# Shaping a minibinder against a DUF1266 protein

The target is a DUF1266 domain-containing protein from Burkholderiaceae. Its binding site combines aromatic and aliphatic side chains on helices with charged residues and neighbouring loops.

Target sequence: MSGPVYFVACKNMKKVDREAVLSDPDYDETRYVVTKSSPDCPSMTEGMEKDAMYQFDESNWYRVADRWWAYVDWVVKLSNLVGLDGDIPEQDSTVAFRDIFRYARNNYGTYGPVVSKKLADDFALWDERARTLGDEDFYYYYGMVRDMFEMAAEGGACWLQSW

Starting minibinder, 89 residues: SSEIVISYAFLMFVLVMIRHPAERRGDRDTYELAEYLIDASEEAEAESGEPVIRIDPGGGDPDDQYLLAKLRRIAEANGEEELLRILYQ

The two are predicted to dock like this:
Amino acid sequence: MSGPVYFVACKNMKKVDREAVLSDPDYDETRYVVTKSSPDCPSMTEGMEKDAMYQFDESNWYRVADRWWAYVDWVVKLSNLVGLDGDIPEQDSTVAFRDIFRYARNNYGTYGPVVSKKLADDFALWDERARTLGDEDFYYYYGMVRDMFEMAAEGGACWLQSW
Amino acid sequence: SSEIVISYAFLMFVLVMIRHPAERRGDRDTYELAEYLIDASEEAEAESGEPVIRIDPGGGDPDDQYLLAKLRRIAEANGEEELLRILYQ
């Protein structure tokens, strides 16, 4: 996984028949997402069915870091913003950005529309504080991650692209 | 059971979580070791092409032995129990 870190977010996705799609000679994997459950973040897929496939017509790629360790650095800065200083919240915590902090540990799983809406609301709540830190690079990526969850919150999903 | 396999994402997470407080408290030695290990682990993952770091302590590669020794040292010094379980399996 060396190289730039991209997430993909989609919106207005629709559940499809996975077997029928995989049998289609015109199958284009870039138009579909399959639900991946994370043991560290079991609630992140809420709003999606286990192992189901979804089609989307609208998506964006979001470059969130140059390397995975740099993304984790950004996550630490986000944890400092909310007073956690890198501590990883429990899965039943109500702390802001919980599922970003928990996801960073092993980078697996699909963010469903329910958690994406929660995260988008967290970004909106903390935006002024994030901006006034005066860390331009931190706030640039704050906006990128905010935008991707805003998109996924509209009946979509967000996932790490392993290119 | 000779080969140690570590998730790349997990290892980067642990190393950044060691480096961050070391930087804040001015612990230069820990900071530099974590920086070295981040770089070395990134190179190892790039060579394998997989989302894991593979270390074969019985394979005779001195680079694997050196990496393993440094990973064990930083994990022990910083109480990283989950990483230690992987490194001493």

The binder's first helix lies across target Trp68, Trp69, Val72 and Ile88, with salt bridges to Asp73 and Asp85. Its second helix meets target Arg67, Trp69 and the N-terminus, and its fourth reaches target Arg105. All structures and binding outcomes here are predictions, with no affinity measurements behind them. Each design alters the working design, the best so far.

## Design 1: Tyr8Phe and Phe13Leu

Binder Tyr8 rests against target Met1, and Phe13 against target Ile88, Ala104 and Arg105. Swapping both first-helix residues is predicted to be very harmful. No reliable binding pose emerges. Leucine may underfill the space the ring occupies, though the missing tyrosine hydroxyl could also matter.

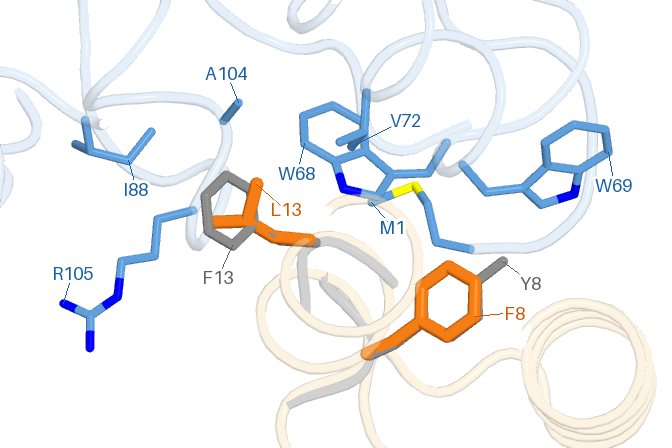
Tyr8Phe and Phe13Leu overlaid on the earlier pose, with old side chains gray, new ones orange, and target residues, including Met1, Ile88 and Arg105, blue. Here and below, any dashes link polar atoms that lie close in one sampled model; the text goes by what most predictions agree on, which may be fewer bonds.

## Design 2: Glu45Lys

On the binder's second helix, Glu45 touches target Met1 and hydrogen-bonds to the backbone of target Met1 and Ser2. Reversing its charge is predicted to be helpful, and this becomes the working design. Lys45 hydrogen-bonds to target Ser2, as binder Glu42 now does. The backbone of binder Ala9 gains a bond to target Trp68, while Tyr8 leaves target Met1. The benefit may come from this wider adjustment more than from the charge.

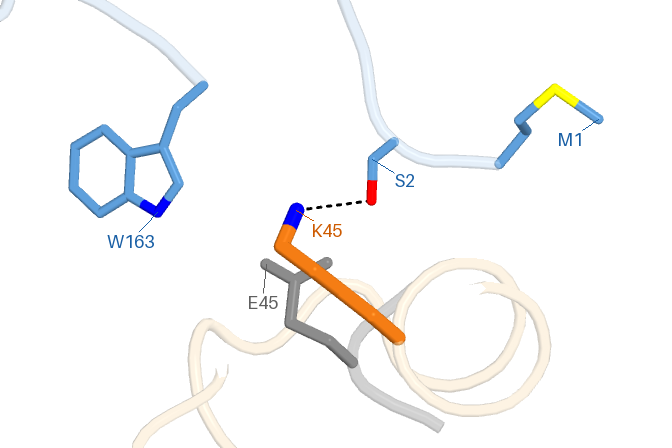
Glu45Lys beside target Met1, Ser2 and Trp163.

## Design 3: Phe13Tyr, Arg19His and Ala46Thr

Binder Phe13 sits against target Ile88, Ala104 and Arg105, Arg19 pairs with target Asp73, and Ala46 touches target Met1. With all three swapped, the design is expected to be a much weaker binder. It cannot be placed confidently on the target. Burying a hydroxyl at position 13 could be costly, but the swaps cannot be judged separately.

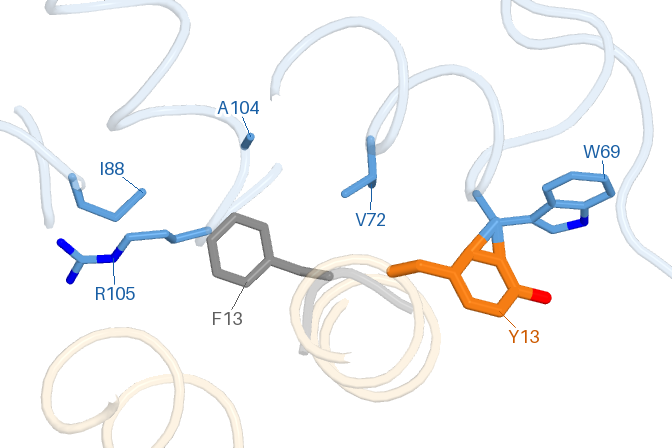
Phe13Tyr among target Val72, Ile88, Ala104 and Arg105.

## Design 4: Glu42Ala

Glu42, on the binder's second helix, hydrogen-bonds to target Ser2 and leans on target Trp69. Trimming it to alanine is predicted to be very harmful. The binding pose becomes uncertain, plausibly because a methyl group has neither the reach nor the polarity to secure this helix.

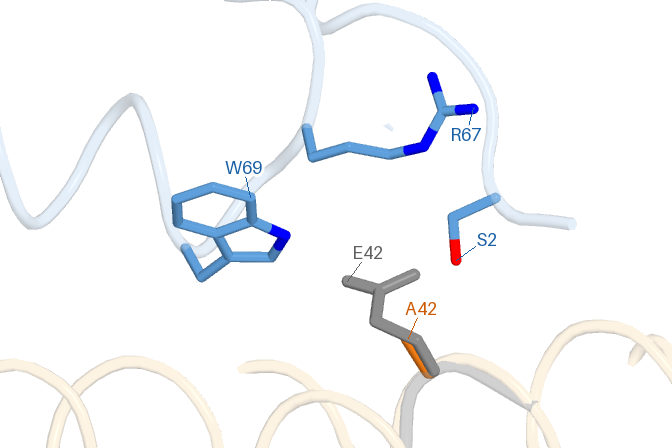
Glu42Ala overlaid on the earlier pose, near target Ser2, Arg67 and Trp69.

## Design 5: Ala9Pro, Phe10His and Ala46Gln

Binder Ala9 contacts target Trp68 and Asn107, Phe10 lies against target Arg105, and Ala46 meets target Met1. Together the swaps are predicted to be harmless, with no gain, and are not kept. Pro9 adds contact with target Trp163, but His10 and Gln46 only graze the old partners, and binder Glu82 loses its salt bridge to target Arg105. Gains and losses may cancel.

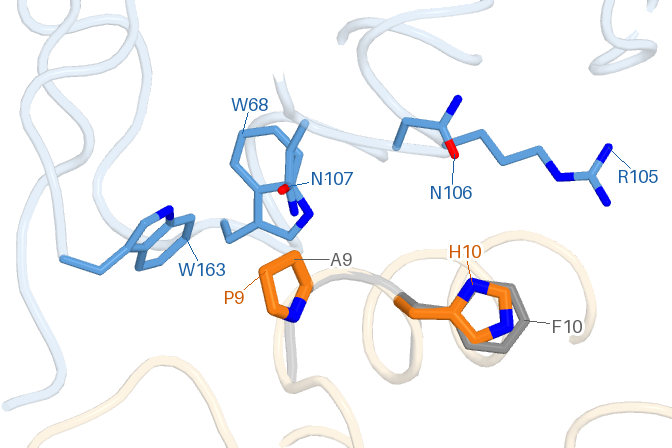
Ala9Pro and Phe10His near target Trp68, Arg105, Asn107 and Trp163.

## Design 6: Ala9Pro and Pro21Arg

Binder Ala9 sits early in the first helix, against target Trp68 and Asn107; Pro21, farther along, has no stable partner. The double swap is expected to give a stronger binder and enters the working design. Pro9 loses a backbone bond to target Trp68 but adds contact with target Asn106 and Trp163, and Arg21 forms a salt bridge with target Asp87. Binder Phe10 and Glu42 gain backbone bonds to target Arg105 and Met1, respectively. Proline generally suits a helix's first turn better than its interior, so both swaps could contribute.

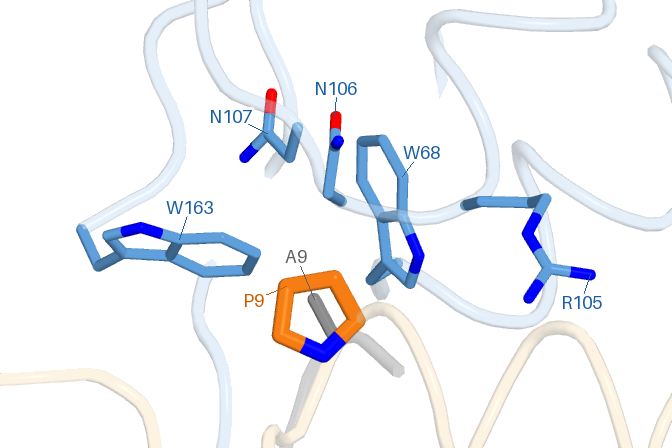
Ala9Pro beside target Trp68, Asn106, Asn107 and Trp163.

## Design 7: Ile38Leu, Glu42His and Lys45Arg

Along the binder's second helix, Ile38 touches target Trp69, Glu42 engages target Met1, Ser2 and Arg67, and Lys45 touches target Ser2. Replacing all three is predicted to be very harmful. Leu38 makes no lasting contact, His42 rests on target Ser2 and Trp69 without the former polar bonds, and Arg45 shifts to target Met1. Losing the glutamate is a likely cause, given Design 4.

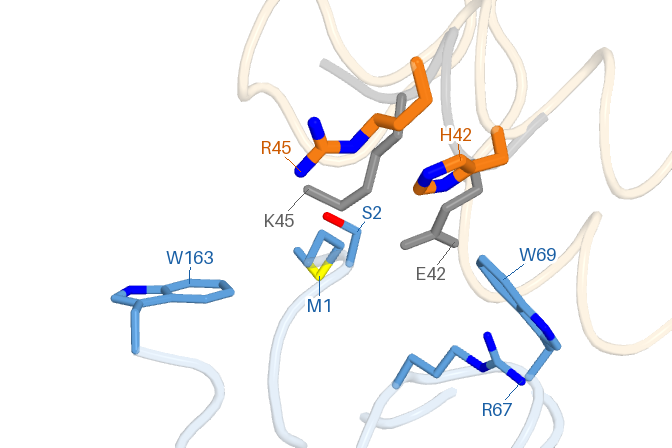
Glu42His and Lys45Arg near target Met1, Ser2, Arg67 and Trp69.

## Design 8: Pro9Asn and Glu43Ala

Binder Pro9 nestles among target Trp68, Asn106, Asn107 and Trp163, whereas Glu43 only brushes target Met1. A much weaker binder is expected from these swaps. Asn9 retains only Trp68, Ala43 has no partner, and the backbone bonds of binder Phe10 and Glu42 disappear. Proline's compact ring probably seats the helix better, although its effect is not isolated.

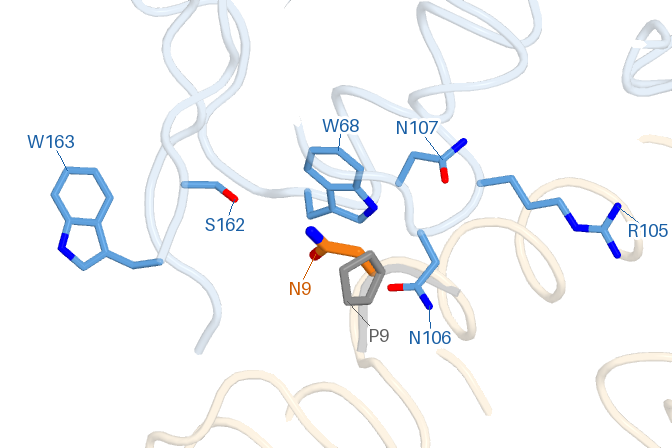
Pro9Asn beside target Trp68, Asn106, Asn107 and Trp163.

## Design 9: Pro9Val and Val16Ser

This design replaces binder Pro9, next to target Trp68 and Trp163, and binder Val16, which contacts target Trp69, Val72 and Asp73. The pair is predicted to be very harmful, and no dependable pose remains. Polar serine may suit the largely hydrophobic patch poorly, and valine may not reproduce proline's fit.

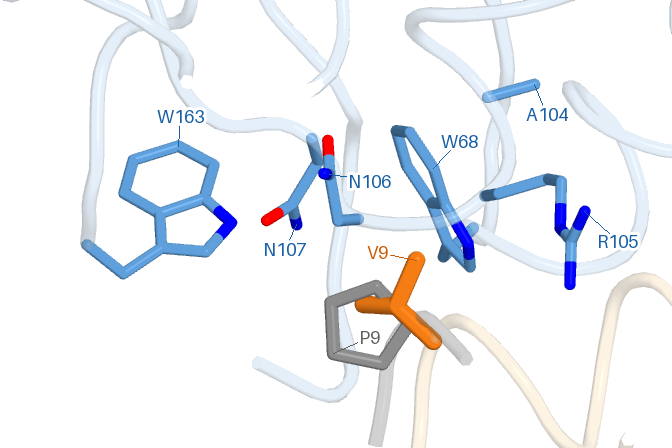
Pro9Val near target Trp68, Asn106, Asn107 and Trp163.

## Design 10: Val16His and Glu82Tyr

Binder Val16 faces target Trp69, Val72 and Asp73, while Glu82, on the fourth helix, pairs with target Arg105. After both swaps, the design is expected to be a far weaker binder. Its placement is unresolved. Histidine may crowd valine's niche, and tyrosine cannot form the salt bridge; either could be responsible.

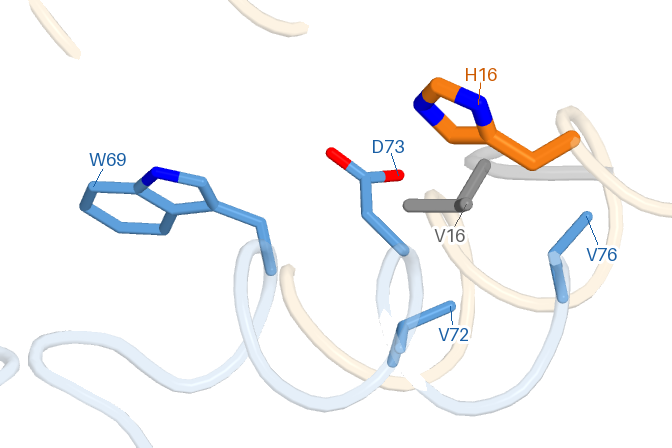
Val16His among target Trp69, Val72, Asp73 and Val76.

## Design 11: Glu35Arg

Glu35, on the binder's second helix, has no persistent target contact. Reversing its charge is predicted to be harmless, and the working design stays unchanged. Arg35 also finds no partner, which probably explains the tolerance, even though binder Glu42 loses some packing against the target's N-terminus.

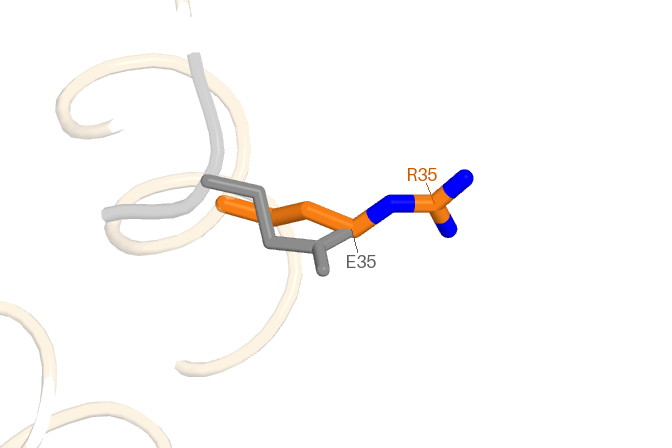
Glu35Arg, with no target residue near enough to draw.

## Design 12: Phe10Met

Binder Phe10 meets target Arg105 through both packing and a bond between their backbones. Methionine here is predicted to be harmless but brings no advantage and is not kept. The packing goes while the hydrogen bond stays, suggesting that the ring is dispensable.

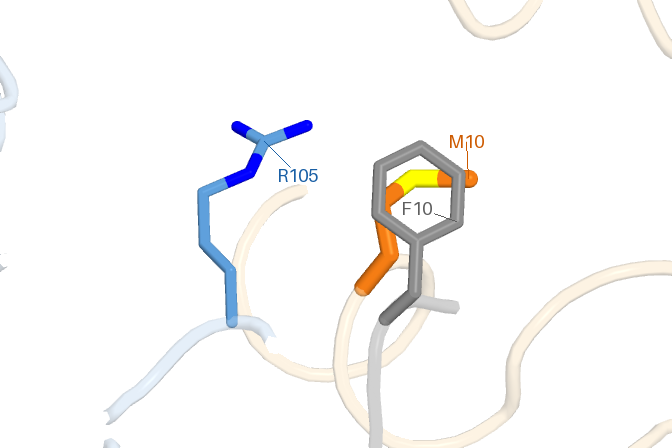
Phe10Met beside target Arg105.

## Design 13: Ser2Asp, Arg19Ala and Lys45Glu

The binder's own Ser2 lies in a loop without steady contacts, Arg19 pairs with target Asp73, and Lys45 touches target Ser2. These swaps are predicted to be helpful, and all three are carried forward. Asp2 and Ala19 have no partners, but the restored Glu45 packs against and hydrogen-bonds to target Met1 and Trp163. Binder His20 now bonds to target Asp73 and touches Lys77, Val16 trades target Trp69 for Val76, and Tyr8 leaves target Ser2. His20 may compensate for the lost salt bridge. Given Design 2, the preference at position 45 may depend on context, or the other swaps may supply the gain.

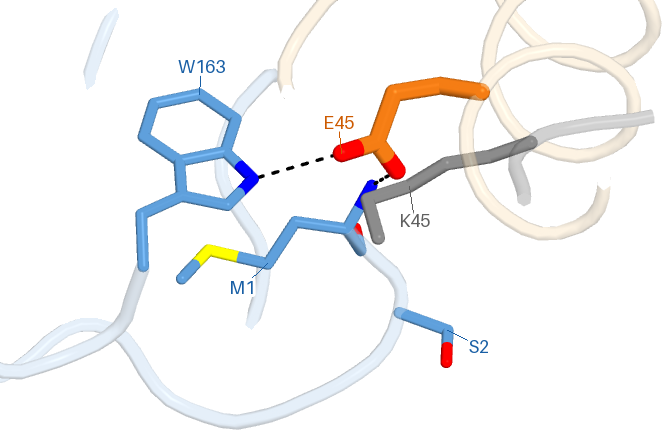
Lys45Glu beside target Met1, Ser2 and Trp163.

## Design 14: Arg24Tyr

Late in the binder's first helix, Arg24 forms a salt bridge with target Asp85. With tyrosine there, a much weaker binder is expected. Tyr24 finds no stable partner, and binder Arg21 also loses a bridge to Asp85. Binder Val16 and His20 slip from target Val76 and Lys77, so Arg24 seems to hold this whole stretch in place.

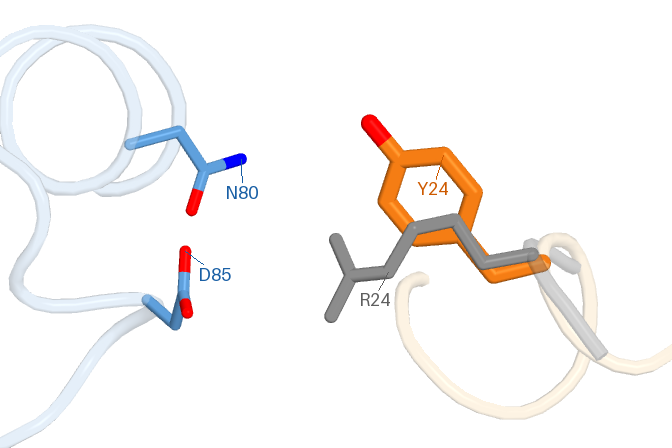
Arg24Tyr near target Asn80 and Asp85.

## Design 15: Met12Phe and Arg24Ile

Binder Met12 lies against target Trp68, and Arg24 pairs with target Asp85. Swapping both is predicted to be very harmful. No convincing pose results. Losing the arginine could suffice, as Design 14 suggests, so the effect of the bulkier Phe12 remains unknown.

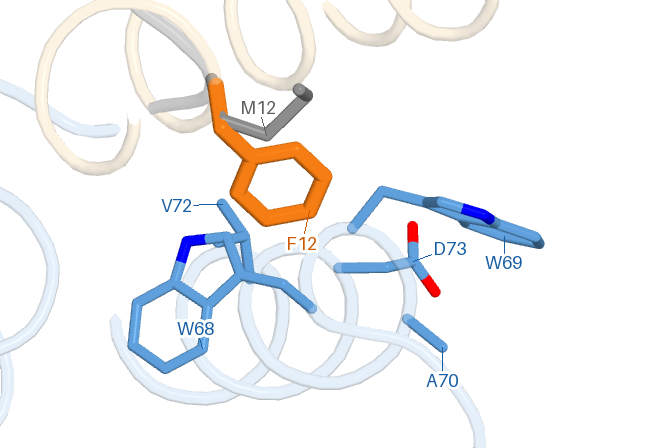
Met12Phe overlaid on the earlier pose, near target Trp68, Trp69 and Val72.

## The final design

Design 13 is the best overall and is expected to be a much stronger binder than the start, with a confidently modelled interface. It carries Ser2Asp, Ala9Pro, Arg19Ala and Pro21Arg, with position 45 back at glutamate.

Final sequence: SDEIVISYPFLMFVLVMIAHRAERRGDRDTYELAEYLIDASEEAEAESGEPVIRIDPGGGDPDDQYLLAKLRRIAEANGEEELLRILYQ

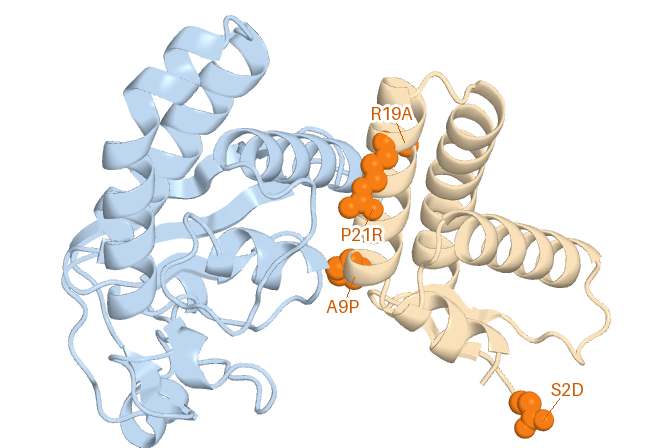
The final complex, with the target pale blue, the binder pale orange, and side chains that differ from the start as orange spheres.

## What this target wants

The predictions favor a hydrophobic face on the binder's first helix: compact Pro9 against target Trp68 and Trp163, Met12 on target Trp68, aromatic Phe13 by target Ile88 and Ala104, and small, nonpolar Val16 by target Val72 and Val76. Evidence for these choices comes from combined swaps.

Around that face, they favor complementary charges. Single swaps support binder Arg24, opposite target Asp85, and binder Glu42, near target Arg67. Binder Arg21 adds pairing with the target's acidic loop, His20 bonds to target Asp73, and Glu82 pairs with target Arg105. Binder positions 10 and 35 tolerate the single swaps tried, and position 45 appears in improved designs with either charge.

The predictions argue against removing binder Arg24 or Glu42 and, less directly, against replacing Pro9 or Phe13 or making position 16 polar.